Designing a minibinder against a bacterial methyltransferase

How can one small protein cover a greasy patch while satisfying the charges around it? That is the problem posed by this site on a bacterial methyltransferase, where nonpolar side chains from a helix and nearby strands lie beside aspartate-bearing loops and exposed backbone groups.

Target sequence: MSGGGQLRLSGGRRLLSPGGRTARPTTSRVREAVMNILAPHLHDCRWLDLCSGSGVMGCEALQRGARCVIAVDQDPQCIRVSRNNLSAVAASRSPAPEIRTERRELIAWLRKGWSQEPFDIVYFDPPYDQGLYEPCLIALAEGSWLHQDSLVVCEHRSNLNPEPGSDWRVVDQRRYGVSSVMLLSPPERCHHGGTDSMPPRTDPSA

Starting binder, 69 residues: NYYYYDEEEDAEVRRKIAELERQIRSSKNGRDARARLREAKRRYEKGKITLRMYYIALKRLLRRLRAQQ

Predicted structure:
């Protein structure tokens, strides 16, 4: 039984599936669990969906009030499918959320950096055992993709724990059978762009 | 795993949470933010999100509230 013809959002909306993909679709159980953990963070959030596949995670975020979803995948069929799925979900929203799909090789694209408003939530579900976790996390931390309160959500095989590197903080981790989800807070105020200046002190009560 | 938190770090985060809660509750035009605070707190108290996830949610909520003013 393929996941292609039976992909559904919470609430029952049917989505297109890329067809023929056999690798690691996120189950409805894991999607629901992730959305429950993220519930206080979703309203009006900017969501970056890395290795997005069908776009189902971004669609779940849109249903819960995300104001922006950008979905990234290198597979052109996944991009066509996710564009259609995101557009269909976005059409019921007012005001209209921003949606974009980007057909990119992930690490090279992330290394270019980001010059627009940072993302609140990055969801990252790469093909297993391709060594993408560490380079992706480095590129996200260095390229202005995130702010101090952003969350990076890594879906991973339960027996292959990602190693997030120094200064990332694991703020939660949950196991759902063979799949697990690790939630990370980015490094605080690491300025690696050529200047070592002290940031302004945060006023705790202003 | 060097990302584990100790009791002193948790106590500091709880103090910061209390201050964030006060700022959100006392803010002008903050009715929506206060409703979202109540829901986030309910989830934390029921064990559905961790202390750090709750803390991050409140920081985000206050930042968004200030950006609207």
């Amino acid at each position: 039984m393929s996941g292609g013809g039976q992909l559904r959002l919470s609430g029952g909306r049917r989505l297109l599936s890329p067809g023929g993909r056999t690798a690691r679709p996120t189950t409805s159980r894991v999607r629901e669990a992730v959305m429950n953990i993220l519930a206080p963070h979703l309203h009006d959030c900017r969501w970056l969906d890395l290795c997005s596949g069908s776009g189902v995670m971004g669609c779940e975020a849109l249903q819960r009030g995300a104001r922006c979803v950008i979905a990234v995948d290198q597979d052109p069929q996944c991009i066509r499918v996710s564009r259609n799925n995101l557009s269909a979900v976005a059409a019921s929203r007012s005001p209209a959320p921003e949606i974009r799909t980007e057909r990119r090789e992930l690490i090279a694209w992330l290394r270019k950096g980001w010059s627009q408003e940072p993302f609140d939530i990055v969801y990252f579900d790469p093909p297993y055992d391709q060594g993408l976790y560490e380079p992706c996390l480095i590129a996200l931390a260095e390229g202005s993709w995130l702010h101090q309160d952003s969350l990076v959500v890594c879906e991973h095989r339960s027996n292959l724990n990602p190693e997030p590197g120094s200064d990332w903080r694991v703020v939660d981790q949950r196991r759902y059978g063979v799949s697990s989800v690790m939630l990370l807070s980015p490094p605080e105020r690491c300025h690696h762009g050529g200047t070592d200046s002290m940031p302004p002190r945060t006023d705790p009560s202003a | 795993n060097y990302y584990y938190y100790d009791e002193e770090e948790d106590a500091e985060v709880r103090r910061k949470i209390a201050e964030l809660e006060r700022q959100i509750r006392s803010s002008k035009n903050g009715r929506d933010a206060r409703a979202r605070l109540r829901e986030a707190k309910r989830r934390y108290e029921k064990g559905k999100i961790t202390l750090r996830m709750y803390y991050i949610a409140l920081k985000r909520l206050l930042r968004r509230l200030r950006a609207q003013q």

All structures here are predicted, and every binding outcome is computed from them rather than measured. Each candidate makes substitutions in the incumbent, the best binder so far.

1. Q: What does Y4G do in the binder's N-terminal loop?

A: It is predicted to be beneficial. Tyr4 has no lasting contact with the target, and Gly4 only grazes target Arg169. However, the binder shifts: its Tyr5 gains a hydrogen bond to the backbone of target Val170, and its Arg52 no longer sits near the like charge of Arg169. Glycine's flexibility may allow this adjustment. This candidate becomes the incumbent.

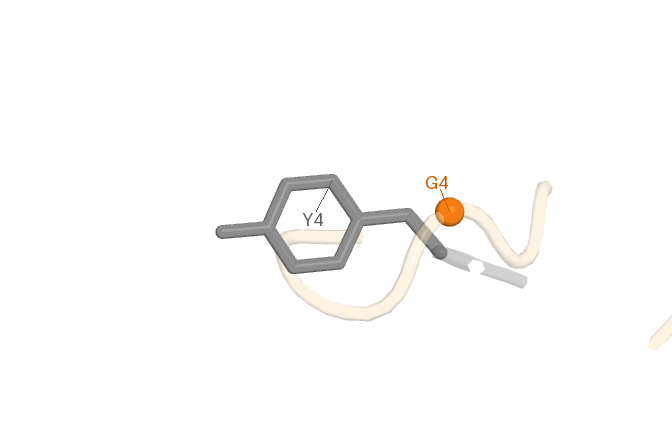
Y4G, with no target residue near enough to draw; close-ups show the old side chain in gray, the new one in orange and target residues in blue. Throughout, dashed lines are the polar contacts of just the one model drawn; some don't hold up in repeat predictions, and the text doesn't count them.

2. Q: What follows from R60E, a charge reversal in the binder's third helix?

A: The modelled interface deteriorates sharply. Arg60 rests against target His41 and Cys45, hydrogen-bonds to the backbone of His43 and Asp44, and forms a salt bridge with Asp120. Glu60 loses all this and puts negative charge near Asp120, the likely source of the damage. Binder Arg64 picks up bonds to His43 and Asp120, apparently without compensating. Arg60 stays.

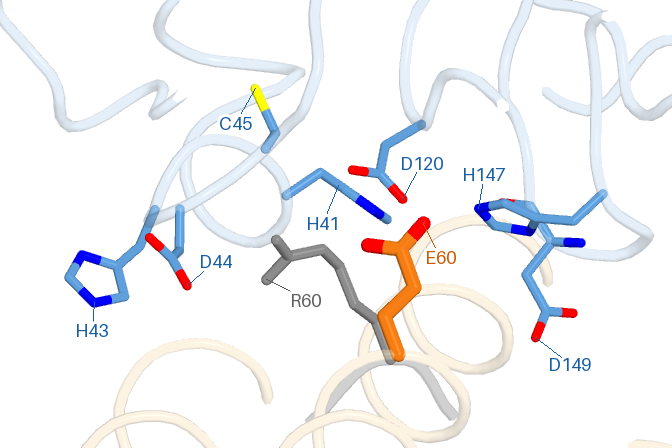
R60E among target residues including His41, His43, Asp44 and Asp120.

3. Q: How does the binder fare with Y5F in its N-terminal loop and R43E in its second helix?

A: The pair is predicted to be neutral and is not kept. Phe5 gives up tyrosine's contact with target Arg169 and its hydrogen bond to the Val170 backbone. Glu43 loses arginine's hold on target Asn36, Ala39 and Pro40. Either these contacts contribute little, or new ones made by binder Arg60 and Arg63 offset them.

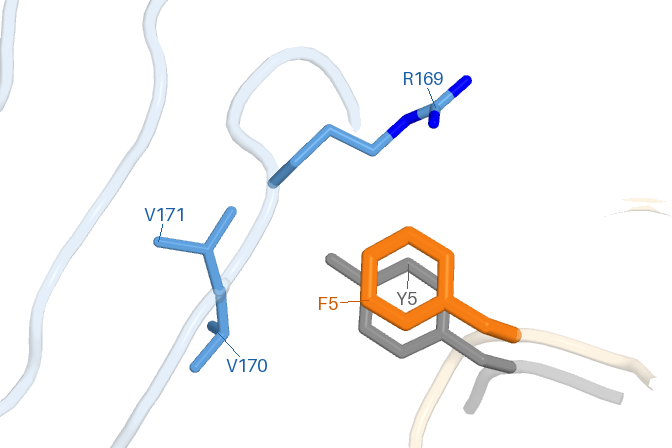
Y5F beside target Arg169, Val170 and Val171.

4. Q: D10E lengthens an acidic side chain in the binder's first helix. What is the effect?

A: This is a poorer predicted binder, so Asp10 remains. Neither residue engages the target consistently. Elsewhere, binder Tyr5 loses its contacts with target Arg169 and Val170, and binder Arg52 again approaches the positive Arg169. The effect seems indirect, and the contacts do not show how it arises.

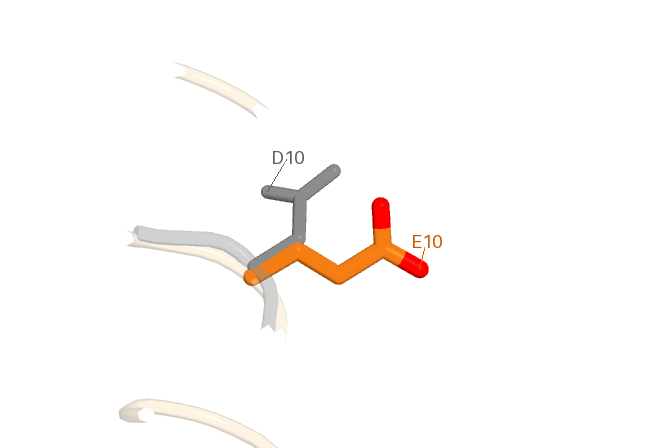
D10E, with no target residue close enough to show.

5. Q: What happens when Y3G in the N-terminal loop accompanies R63Y in the third helix?

A: The candidate comes out behind in the prediction and is dropped. Binder Tyr3 lies along target Val170, Asp172 and Gln173, hydrogen-bonding to the Gln173 backbone; glycine keeps none of this. Tyr63 trades arginine's salt bridge with target Asp149 for contacts with Pro199, Pro200 and Arg201. Either loss could be responsible.

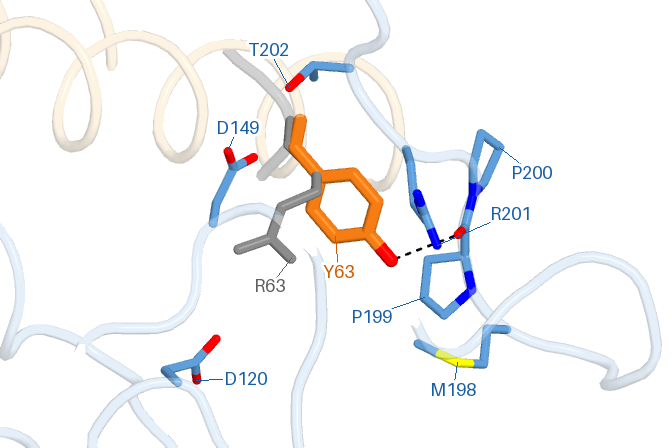
R63Y with target Asp120, Asp149 and the stretch from Met198 to Thr202.

6. Q: What comes of placing two aromatic rings in the third helix, through M53Y and A57F?

A: The pair is predicted to be strongly deleterious and is discarded. In the incumbent, Met53 nestles among target Ile37, His41, Leu151, Val171 and Leu183, while Ala57 meets His41. The candidate cannot be placed reliably on the target, so its contacts are unknown. Rigid rings may crowd a space suited to flexible methionine and small alanine.

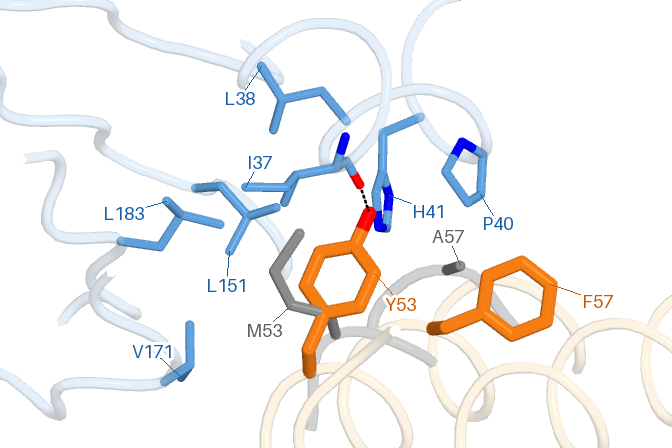
M53Y and A57F with target residues including Ile37, His41, Leu151 and Val171.

7. Q: And what of Y3F with K48E, which lies in the loop before the third helix?

A: The modelled interface improves. Binder Phe3 loses the hydrogen bond to target Gln173 but still lies along that strand, now touching Val171 as well. Binder residue 48 keeps its backbone hydrogen bond to target Arg174. Phenylalanine may fit the strand more snugly, or glutamate may suit the positive Arg174 better than lysine does; their contributions cannot be separated. Both enter the incumbent.

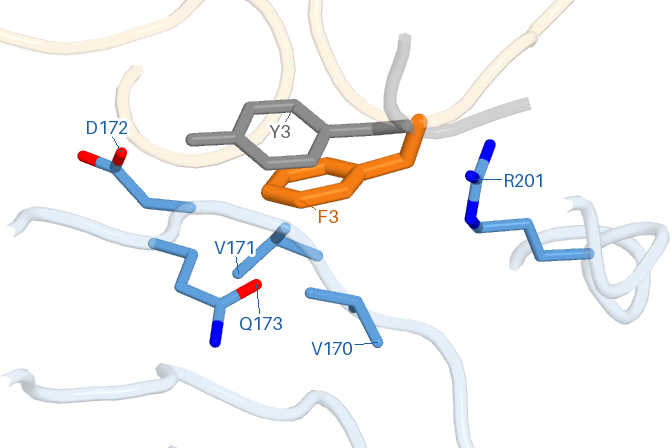
Y3F with target Val170 to Gln173 and Arg201.

8. Q: Where do R43Y in the second helix and K59R in the third leave the binder?

A: About level in the prediction. Tyr43 touches target Ala39 and Pro40 as arginine does, and Arg59 meets target Asp149 as lysine does. A ring can plausibly stand in for arginine's nonpolar stem, and position 59 keeps its charge. The incumbent is unchanged.

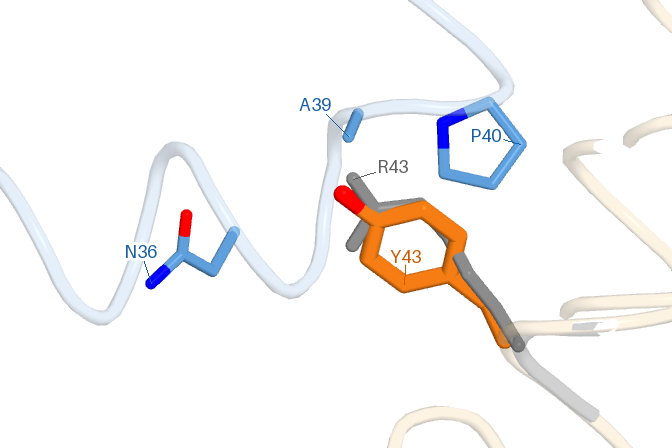
R43Y near target Asn36, Ala39 and Pro40.

9. Q: What results from K16W in the first helix together with Y55K in the third?

A: They are predicted to diminish binding greatly, and neither is retained. Neither original residue has a persistent target contact, nor does Lys55. Trp16 reaches target Ser197, Met198 and Pro199, the binder moves, and its Phe3 loses target Val170, Asp172 and Gln173. Tryptophan may draw the binder out of position, or removing Tyr55 may disturb its fold.

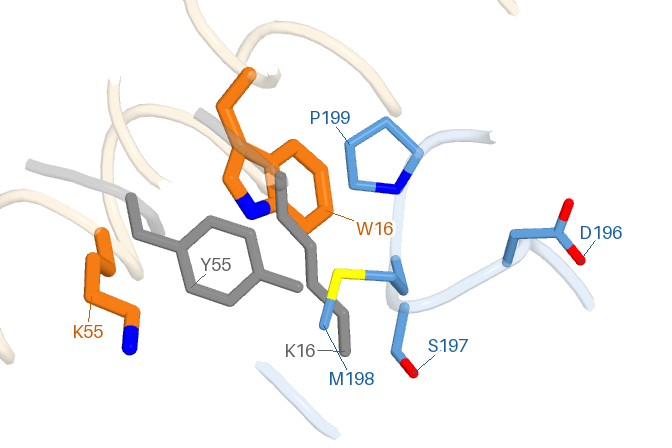
K16W and Y55K with target Asp196 to Pro199.

10. Q: Suppose F3W in the N-terminal loop is paired with K59E in the third helix. What then?

A: The candidate falls far behind in the prediction and is set aside. Trp3 leaves phenylalanine's place along target Val170 to Gln173, meeting Arg169, Asp203 and Pro204 instead. Glu59 loses lysine's contact with target Asp149. An oversized ring and repulsion between acids are both plausible causes.

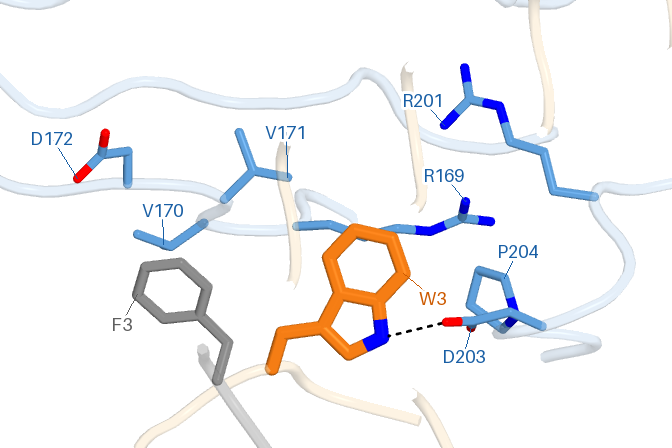
F3W with target residues including Arg169, Val170, Asp203 and Pro204.

11. Q: What does K59R do by itself?

A: It is predicted to be neutral. Binder Arg59 adds a salt bridge with target Asp149 and a hydrogen bond to Gln148, but binder Ile56 loses touch with target Leu151 and Val171. The polar gains may be cancelled by lost nonpolar contact. Lys59 stays.

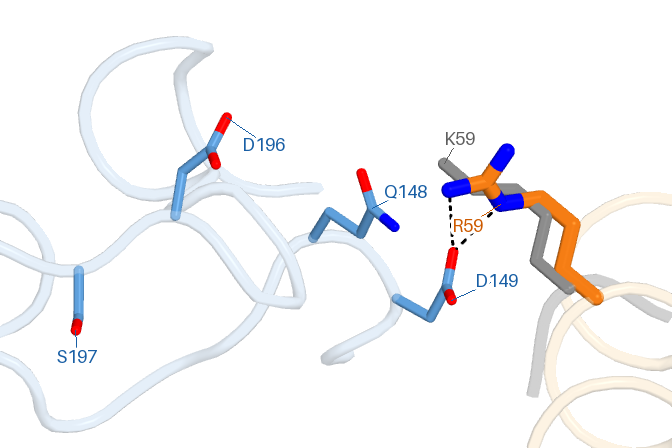
K59R with target Gln148, Asp149, Asp196 and Ser197.

12. Q: How do E9S in the first helix and E48R in the loop before the third play out?

A: The modelled interface deteriorates, and the incumbent stands. Neither Glu9 nor Ser9 holds onto the target, and Arg48 preserves the backbone bond to target Arg174. The binder shifts, and its Tyr5 loses the hydrogen bond to target Val170. Positive charge near Arg174 may be unfavorable, consistent with the K48E candidate, but neither comparison isolates position 48.

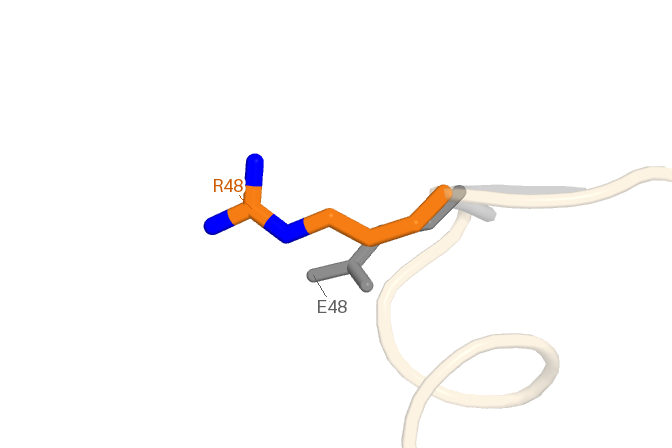
E48R, with no target residue within drawing distance.

13. Q: What if I56V trims a carbon from a side chain in the third helix?

A: Predicted binding hardly changes. Valine keeps isoleucine's contacts with target His41, Asp149 and Leu151, though not Val171. The smaller branched side chain seems to cover enough of the patch. Ile56 is retained.

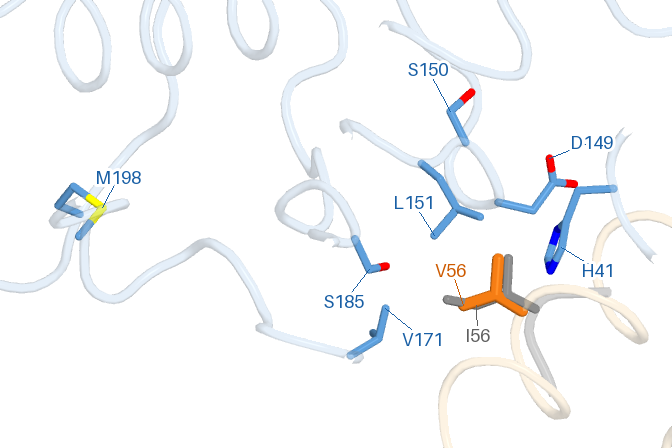
I56V amid target residues including His41, Asp149, Leu151 and Val171.

14. Q: How does R43Y fare alone?

A: It comes out even in the prediction and is not adopted. Binder Tyr43 again takes over the contacts with target Ala39 and Pro40. Since glutamate here also appears in a neutral candidate, this position seems tolerant.

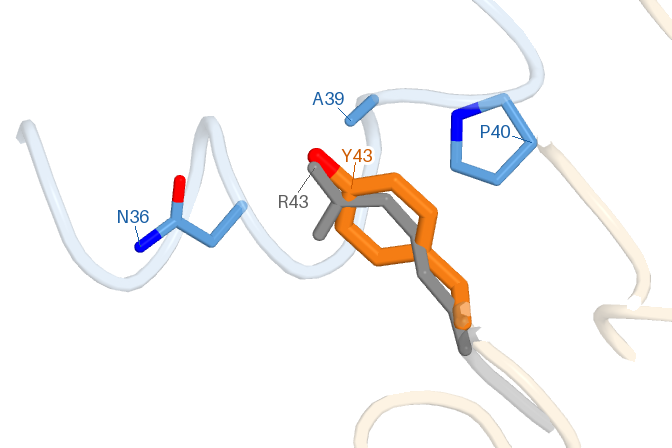
R43Y alongside target Asn36, Ala39 and Pro40.

15. Q: What is the effect of E9Q in the first helix with A57F in the third?

A: The result is a poorer predicted binder, which is not kept. Gln9 gains a contact with target Pro199. Phe57 touches target Pro40 as well as His41, while binder Met53 loses His41. The ring may be displacing methionine, although a contribution from E9Q cannot be excluded.

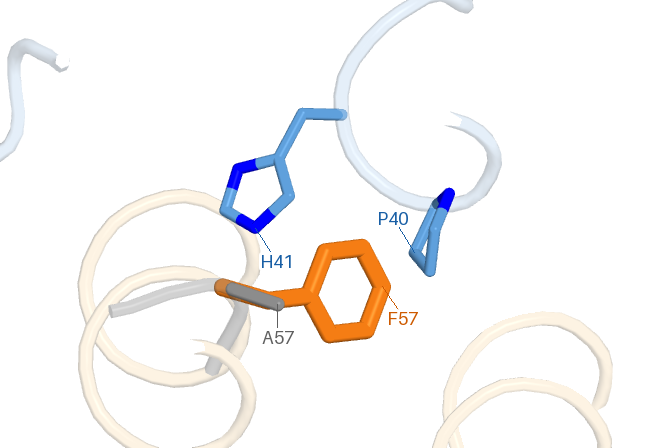
A57F beside target Pro40 and His41.

The best design overall is candidate 7, which carries Y3F, Y4G and K48E. It is a better predicted binder than the start, and its interface is modelled with confidence.

Final sequence: NYFGYDEEEDAEVRRKIAELERQIRSSKNGRDARARLREAKRRYEKGEITLRMYYIALKRLLRRLRAQQ

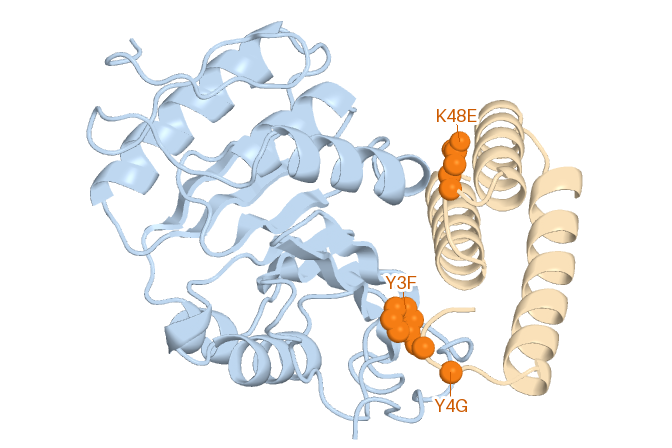
The final complex, with the target in pale blue, the binder in pale orange and side chains that differ from the start as orange spheres.

So what does this target want? The predictions favor a nonpolar center on the binder's third helix: flexible Met53 among target Ile37, Leu151, Val171 and Leu183, isoleucine or valine at 56, and small Ala57 against target His41. Beside it, they favor positive side chains facing target Asp44, Asp120 and Asp149. The clearest case is binder Arg60, supported by Arg63, Arg64 and either lysine or arginine at 59. Along the target strand from Val170 to Arg174, the favored binder combines Phe3, Gly4 and Glu48.

The predictions argue most directly against an acid at binder position 60, and also against lengthening Asp10. With less certainty, because the substitutions come in pairs, they disfavor aromatic rings at 53 and 57, glycine or tryptophan at 3, glutamate at 59, tyrosine at 63, arginine at 48, and Trp16 combined with Lys55.